How does a small protein grip a surface that offers few side chains to hold? This site centres on a glycine-rich strand, where much of the available chemistry is backbone, bordered by hydrophobic patches and acidic residues. The target is a DUF469 domain-containing protein from Gammaproteobacteria, and the binder is a 63-residue minibinder.

Target sequence: MKDNAKRNRRIRKKLRVDEFKELGFEVSWHFPQGTDDAKIDSVIDGLINDVIEVNGLGFAGGGDLEWEGIVCTQKIGQCTDEQRSAVKAYLEGHSLENVEVTELFDLWWG

Starting binder: QLKERKFDSVEEFLEAVEDPVIRRRFEKIYERFKGKKPVVMIAFVVVDENGNPVERVYAVERQ

None of these binders has been made or assayed, so every structure and binding effect here is a prediction.

At the start, the binder's second strand pairs with the target's strand, with backbone hydrogen bonds from binder Val39, Met41 and Ala43 to target Gly63, Gly61 and Phe59 respectively. The binder's second helix lies across target Ala60, Ile70 and Cys72. Mutations always refer to the binder, and each trial is compared with the best design so far, the incumbent.

Trial 1 combines F26R with I42V, and predicted affinity decreases. Binder Phe26 rests on target Ala60 and Cys72, whereas arginine trades these contacts for a hydrogen bond to the backbone of target Gln74. The strand's new valine still reaches Ala60. A charged group probably suits this nonpolar patch poorly, though the two mutations are not separated.

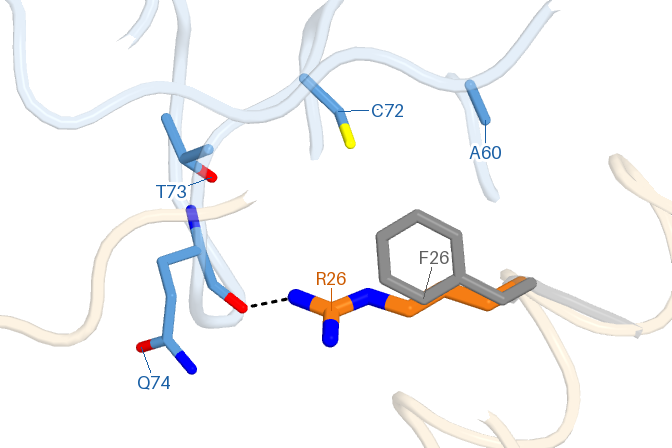
F26R near target Ala60, Cys72, Thr73 and Gln74, with the old side chain gray, the new one orange and target residues blue. The close-ups each come from a single predicted structure, whose polar contacts are dashed; only those that persist from model to model count as bonds in the text.

In trial 2, I22T, R25E and V39S give a much poorer predicted binder. Binder Arg25 forms a salt bridge with target Glu22, lies against Cys72 and hydrogen-bonds to the backbone of Thr73 and Lys75. Glutamate does none of this and may be repelled by Glu22. Binder Ser39 keeps its backbone bond and position 22 had little contact to lose, so the charge reversal is the likeliest cause.

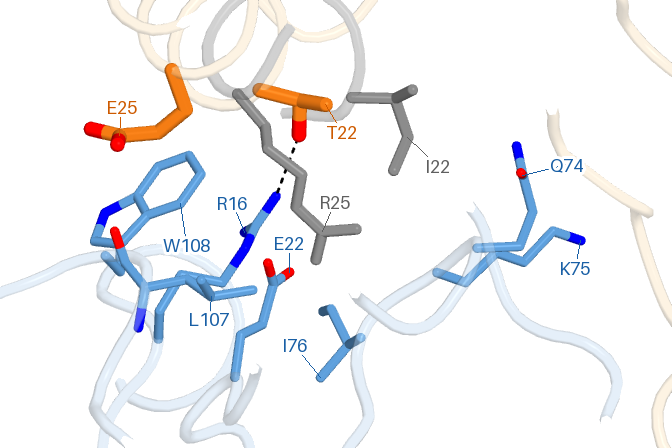
R25E and I22T, with target Arg16, Glu22, Lys75, Ile76 and Trp108.

Trial 3, I22F with P38R, is predicted to be very harmful. Binder Phe22 only grazes the target. Arg38 leaves the proline's contact with target Asp64 and engages Asp37, Gly63 and Trp67, but neighbouring binder Lys37 comes away from target Gly62, Gly63 and Glu68. The new contacts, a salt bridge to Asp37 among them, may not repay the disturbance of the loop.

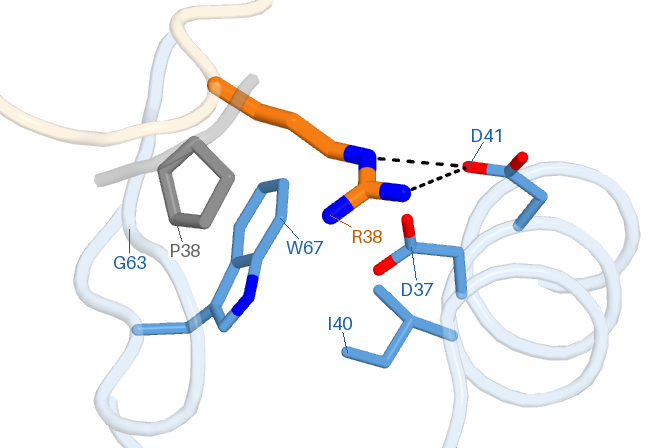
P38R, with the old binder laid onto the new pose, near target Asp37, Asp41, Gly63 and Trp67.

Trial 4 brings I22D, R25Y and A43L, which are expected to reduce affinity. Binder Tyr25 touches target Leu107 but cannot reproduce the arginine's salt bridge and does not keep its hydrogen bonds. Binder Phe26 also leaves target Ala60 and Cys72. Leu43 keeps the alanine's contacts and Asp22 makes no lasting ones, so suspicion again falls on the loss of Arg25.

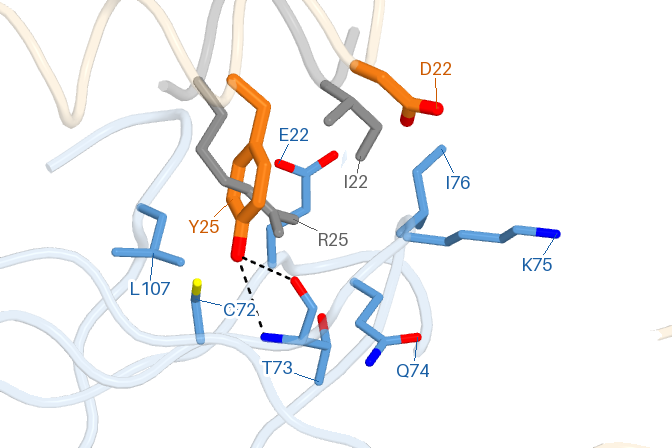
R25Y and I22D, with target Glu22, Cys72, Thr73, Lys75 and Leu107.

With I42F and V47K in trial 5, predicted affinity increases. Binder Phe42 covers target Ala60 as isoleucine did, and Lys47 settles against target Gly56, where valine had only brushed Gln74. The binder's helix also gains contacts with target Ile76 and Leu107. A broader contact surface may explain the gain, but neither mutation can claim it alone. Both enter the incumbent.

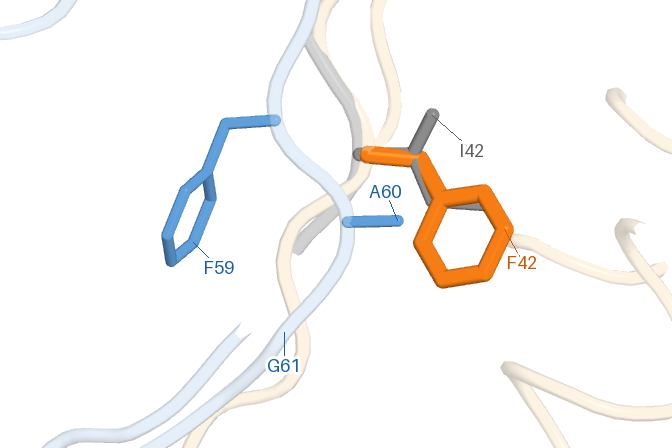
I42F beside target Phe59, Ala60 and Gly61.

Trial 6 pairs I29Y with V39I and yields a poorer predicted binder. Binder Tyr29 retains target Ala60 and Ile70, but the pose shifts. Position 39 loses its backbone bond to target Gly63, and binder Lys37 leaves Gly62 and Gly63. The added bulk may loosen this end of the strand pairing.

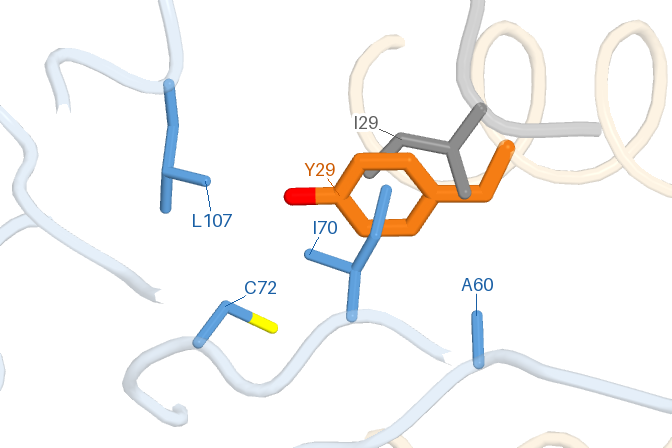
I29Y among target Ala60, Ile70, Cys72 and Leu107.

In trial 7, F33Y and V40F are expected to reduce affinity sharply. Binder Phe33 lies on target Gly61 and Glu68, while tyrosine moves off Gly61 toward Gly69 and Ile70. Binder Phe40 now occupies the surface at Ala60 and Gly61, and binder Arg32 loses its salt bridge to Glu68. The two rings may be competing for the same flat space.

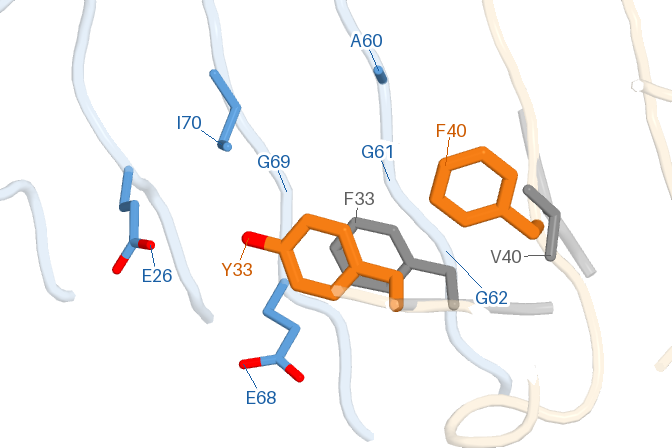
F33Y and V40F over target Ala60, Gly61, Glu68, Gly69 and Ile70.

Trial 8 introduces F7P, F26Y and I29M, and the result is a better predicted binder. Binder Pro7 stays clear of the target. Tyr26 sits against target Cys72, which Phe26 only skims in the incumbent, and Met29 adds Cys72 to the isoleucine's contacts with Ala60 and Ile70. Flexible, unbranched methionine plausibly fits this shallow patch well, although the credit belongs to the set. All three are carried forward.

The pose also shifts, leaving the binder's strand paired one residue out of its starting register. Binder Val40 now bonds to target Gly61, and Phe42 to Phe59. Because side chains alternate along a strand, Phe42 now faces away from target Ala60 and toward Ile48, Ile52 and Glu53. In the binder's loop, Lys36 takes over from Lys37.

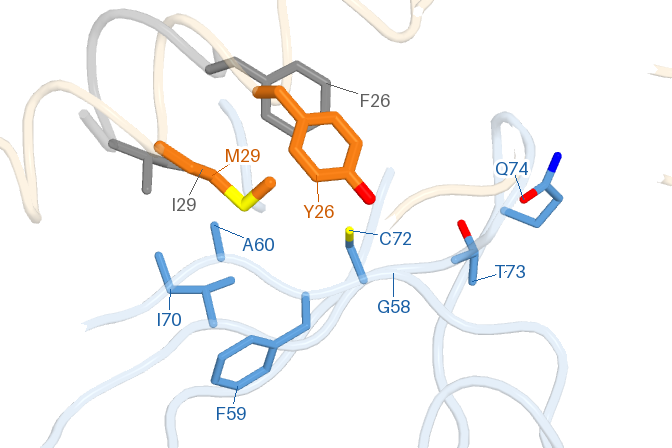
I29M and F26Y, with target Ala60, Ile70, Cys72, Thr73 and Gln74.

Trial 9, D8E with A16L, is predicted to be harmless. Neither position holds a contact with the target before or after, and with no clear gain the incumbent stays.

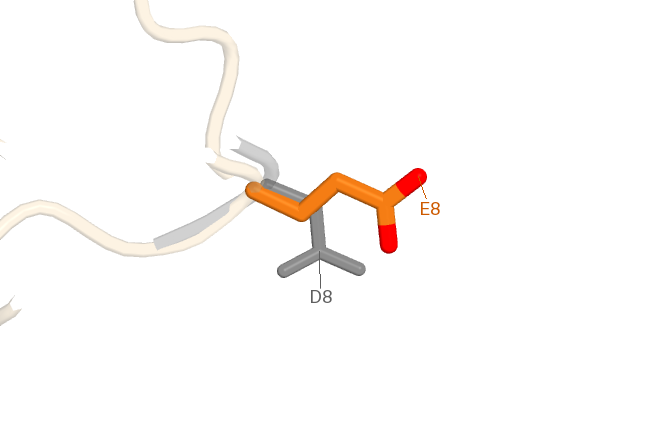
D8E, with no target residue close enough to draw.

E11D and A16L in trial 10 leave predicted affinity about the same. Both lie in the binder's first helix, away from the interface, and neither is adopted.

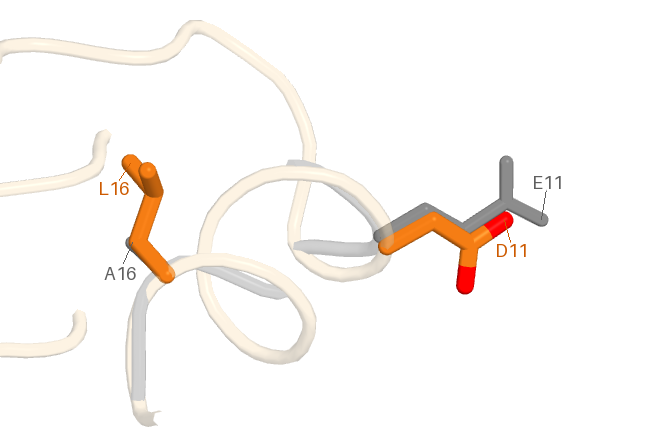
E11D and A16L, with no target residue nearby.

Trial 11 combines R5K, D8E and A16L, and predicted affinity decreases. None touches the target, yet binder Phe44 loses target Glu53 and Gly56. Comparison with trial 9 points to R5K in the binder's first strand, though the contacts do not explain how it acts.

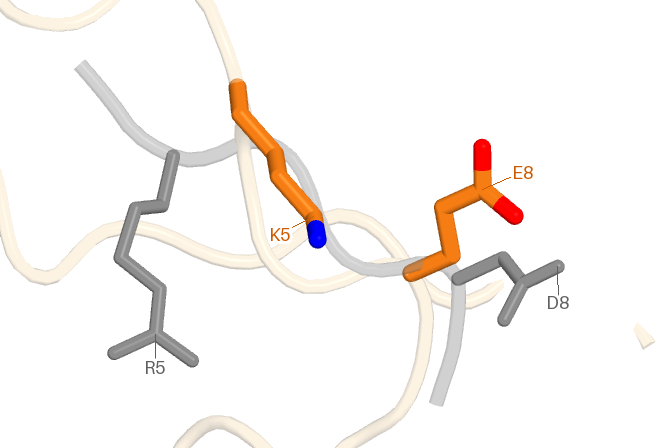
R5K and D8E, with the old binder laid onto the new pose and no target residue in range.

In trial 12, F33L and R56K make a far poorer predicted binder. Binder Phe33 spans target Ala60, Gly61, Glu68, Gly69 and Ile70, while leucine here reaches only Ala60 and Gly61. On the binder's third strand, Lys56 keeps the hydrogen bond to target Asn49 but loses the arginine's salt bridge and packing with Glu53. Lysine preserves the charge, but lacks the broad guanidinium group that may let arginine serve both partners.

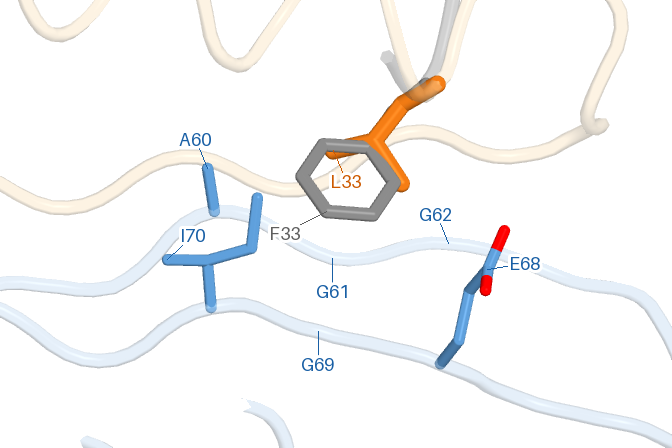
F33L over target Ala60, Gly61, Glu68, Gly69 and Ile70.

Trial 13, with K37F, V40A and F42L, is predicted to be strongly harmful. Binder Ala40 gives up the valine's contacts with target Ile44, Phe59 and Trp67 and its backbone bond to Gly61. Leu42 faces target Ala60 instead of Ile48 and Ile52, and Phe37 replaces binder Lys36 on target Gly62 and Gly63. The strand appears to have slipped back to its starting register, perhaps because the smaller side chains anchor it less well.

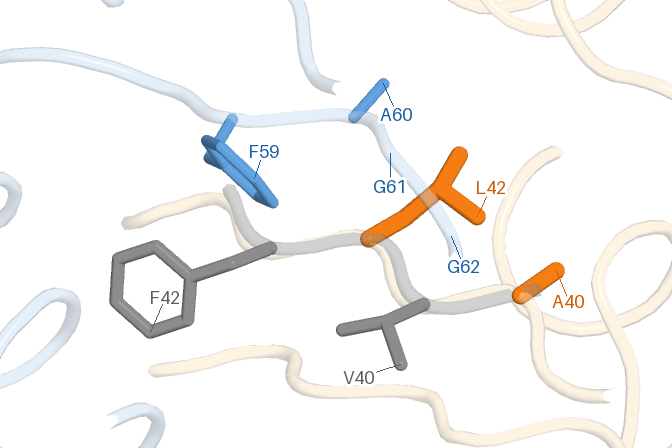
V40A and F42L, with the old binder laid onto the new pose, along target Phe59, Ala60, Gly61 and Gly62.

With R24K and F42W in trial 14, predicted affinity decreases steeply. Binder Lys24 keeps the contact with target Trp108 and avoids the arginine's close approach to the like-charged target Arg16. Trp42, however, turns to target Ala60, giving up Ile48, Ile52, Glu53 and the backbone bond to Phe59. The indole may be too large for the place that phenylalanine fills.

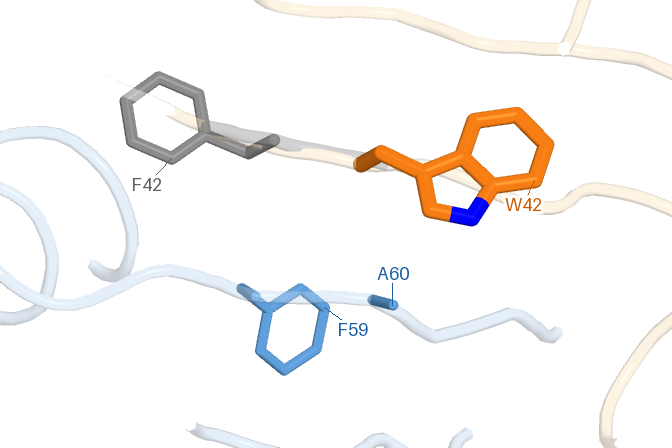
F42W, with the old binder laid onto the new pose, beside target Phe59 and Ala60.

Trial 15 tests R32K and K37N, which are expected to reduce affinity greatly. Binder Arg32 forms salt bridges with target Glu26 and Glu68, whereas lysine keeps only the one to Glu26 and leans on Ile70. Asn37, replacing a lysine that hardly meets the target, hydrogen-bonds to Glu68 and displaces binder Lys36 from Gly62 and Gly63. Binder Val39 bonds to Gly63 again, suggesting another return to the old register.

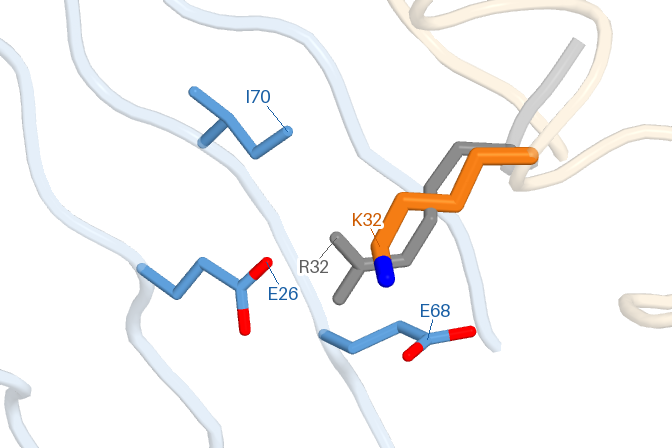
R32K with target Glu26, Glu68 and Ile70.

In trial 16, F33L and F44L leave predicted affinity essentially unchanged, and the incumbent stands. Binder Leu33 now keeps the phenylalanine's contacts except target Gly69. Leu44 still lies against target Glu53, Gly56 and Gln74, though without the backbone bond to Gln74. Leucine can therefore serve at 33, which makes R56K the likelier source of the loss in trial 12. The salt bridge from binder Arg32 to target Glu68 also disappears, so it seems dispensable here.

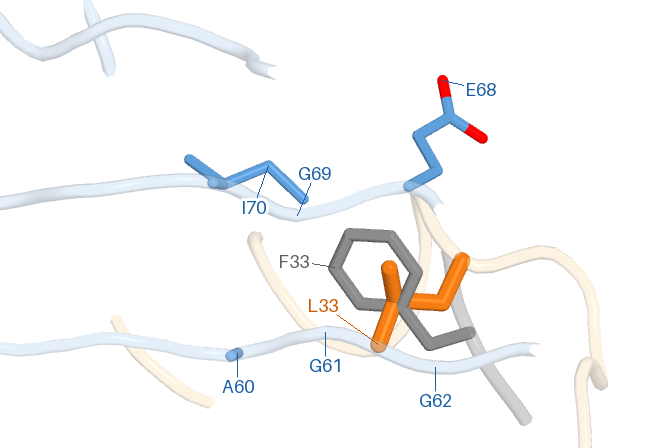
F33L against target Ala60, Gly61, Glu68, Gly69 and Ile70.

Trial 17 joins F42P and R56L, giving a much poorer predicted binder. Proline has no amide hydrogen for strand pairing, and binder Pro42 loses both the backbone bond to target Phe59 and the contacts with Ile48, Ile52 and Glu53. Nonpolar Leu56 leaves target Asn49 and Glu53 for Gln74. Either loss could be costly.

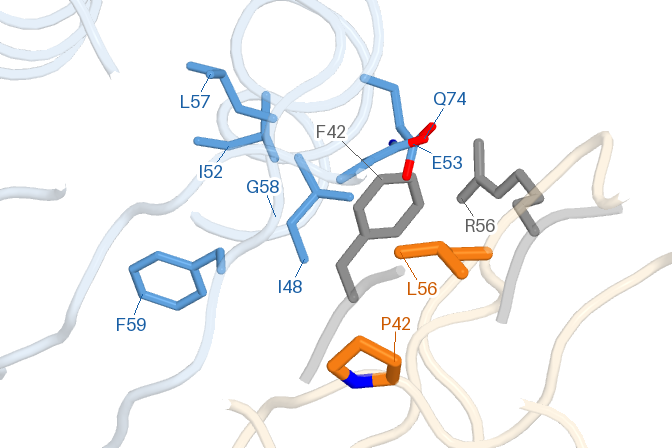
F42P and R56L, with target Ile48, Ile52, Glu53, Phe59 and Gln74.

L2Q and F42Q in trial 18 are predicted to be very harmful. Binder position 2 loses only a glancing contact with target Glu53. Gln42 keeps the backbone bond to target Phe59, touches Ile48 and even hydrogen-bonds to Glu53, but no longer reaches Ile52. Strand pairing alone appears insufficient, and a polar amide probably cannot replace a ring buried against isoleucines.

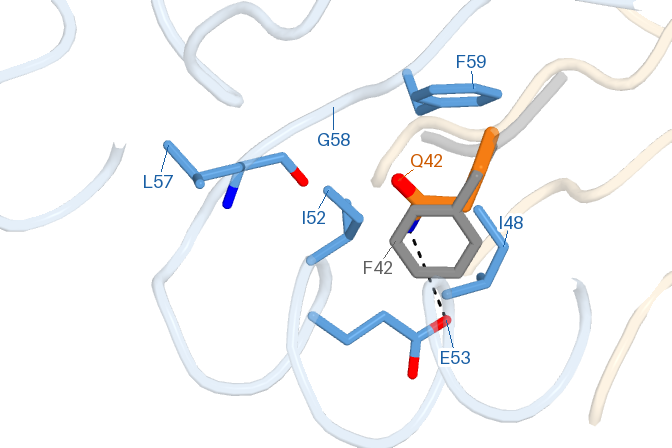
F42Q near target Ile48, Ile52, Glu53 and Phe59.

The best design is the incumbent from trial 8, carrying F7P, F26Y, I29M, I42F and V47K. It is a far better predicted binder than the start, and its interface is modelled with confidence.

Final binder: QLKERKPDSVEEFLEAVEDPVIRRRYEKMYERFKGKKPVVMFAFVVKDENGNPVERVYAVERQ

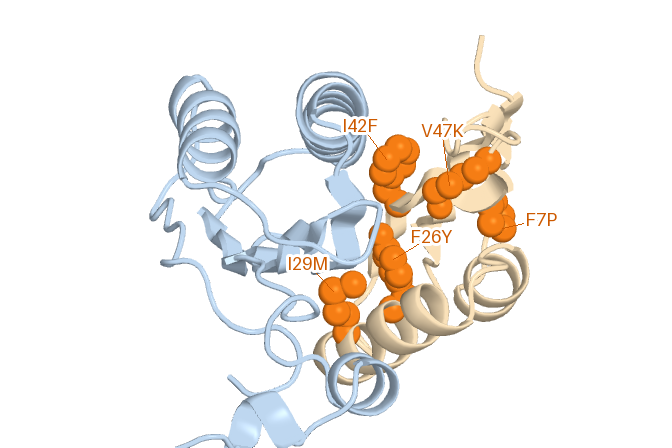
The whole final complex, with the target pale blue, the binder pale orange and side chains that differ from the start as orange spheres.

The predictions favor a binder strand that pairs with target Phe59, Gly61 and Gly63 and is held in register by hydrophobic side chains. Binder Val40 fits against target Ile44, Phe59 and Trp67, and Phe42 against Ile48 and Ile52. Every design that replaces Phe42, whether with leucine, tryptophan, proline or glutamine, is a much poorer predicted binder, though each carries other mutations too.

On the binder's helix, the predictions favor uncharged, largely nonpolar side chains over target Ala60, Ile70 and Cys72: tyrosine at 26, methionine at 29 and phenylalanine at 33, with leucine tolerated at 33 and 44 together. Around this core they favor arginine at binder positions 25 and 56, facing target Glu22 and Glu53, and probably at 32, facing Glu26. They argue against removing or reversing those charges, placing a charge on the nonpolar patch, crowding the glycines with extra rings, or changing the loop in ways that may pull the strand out of register.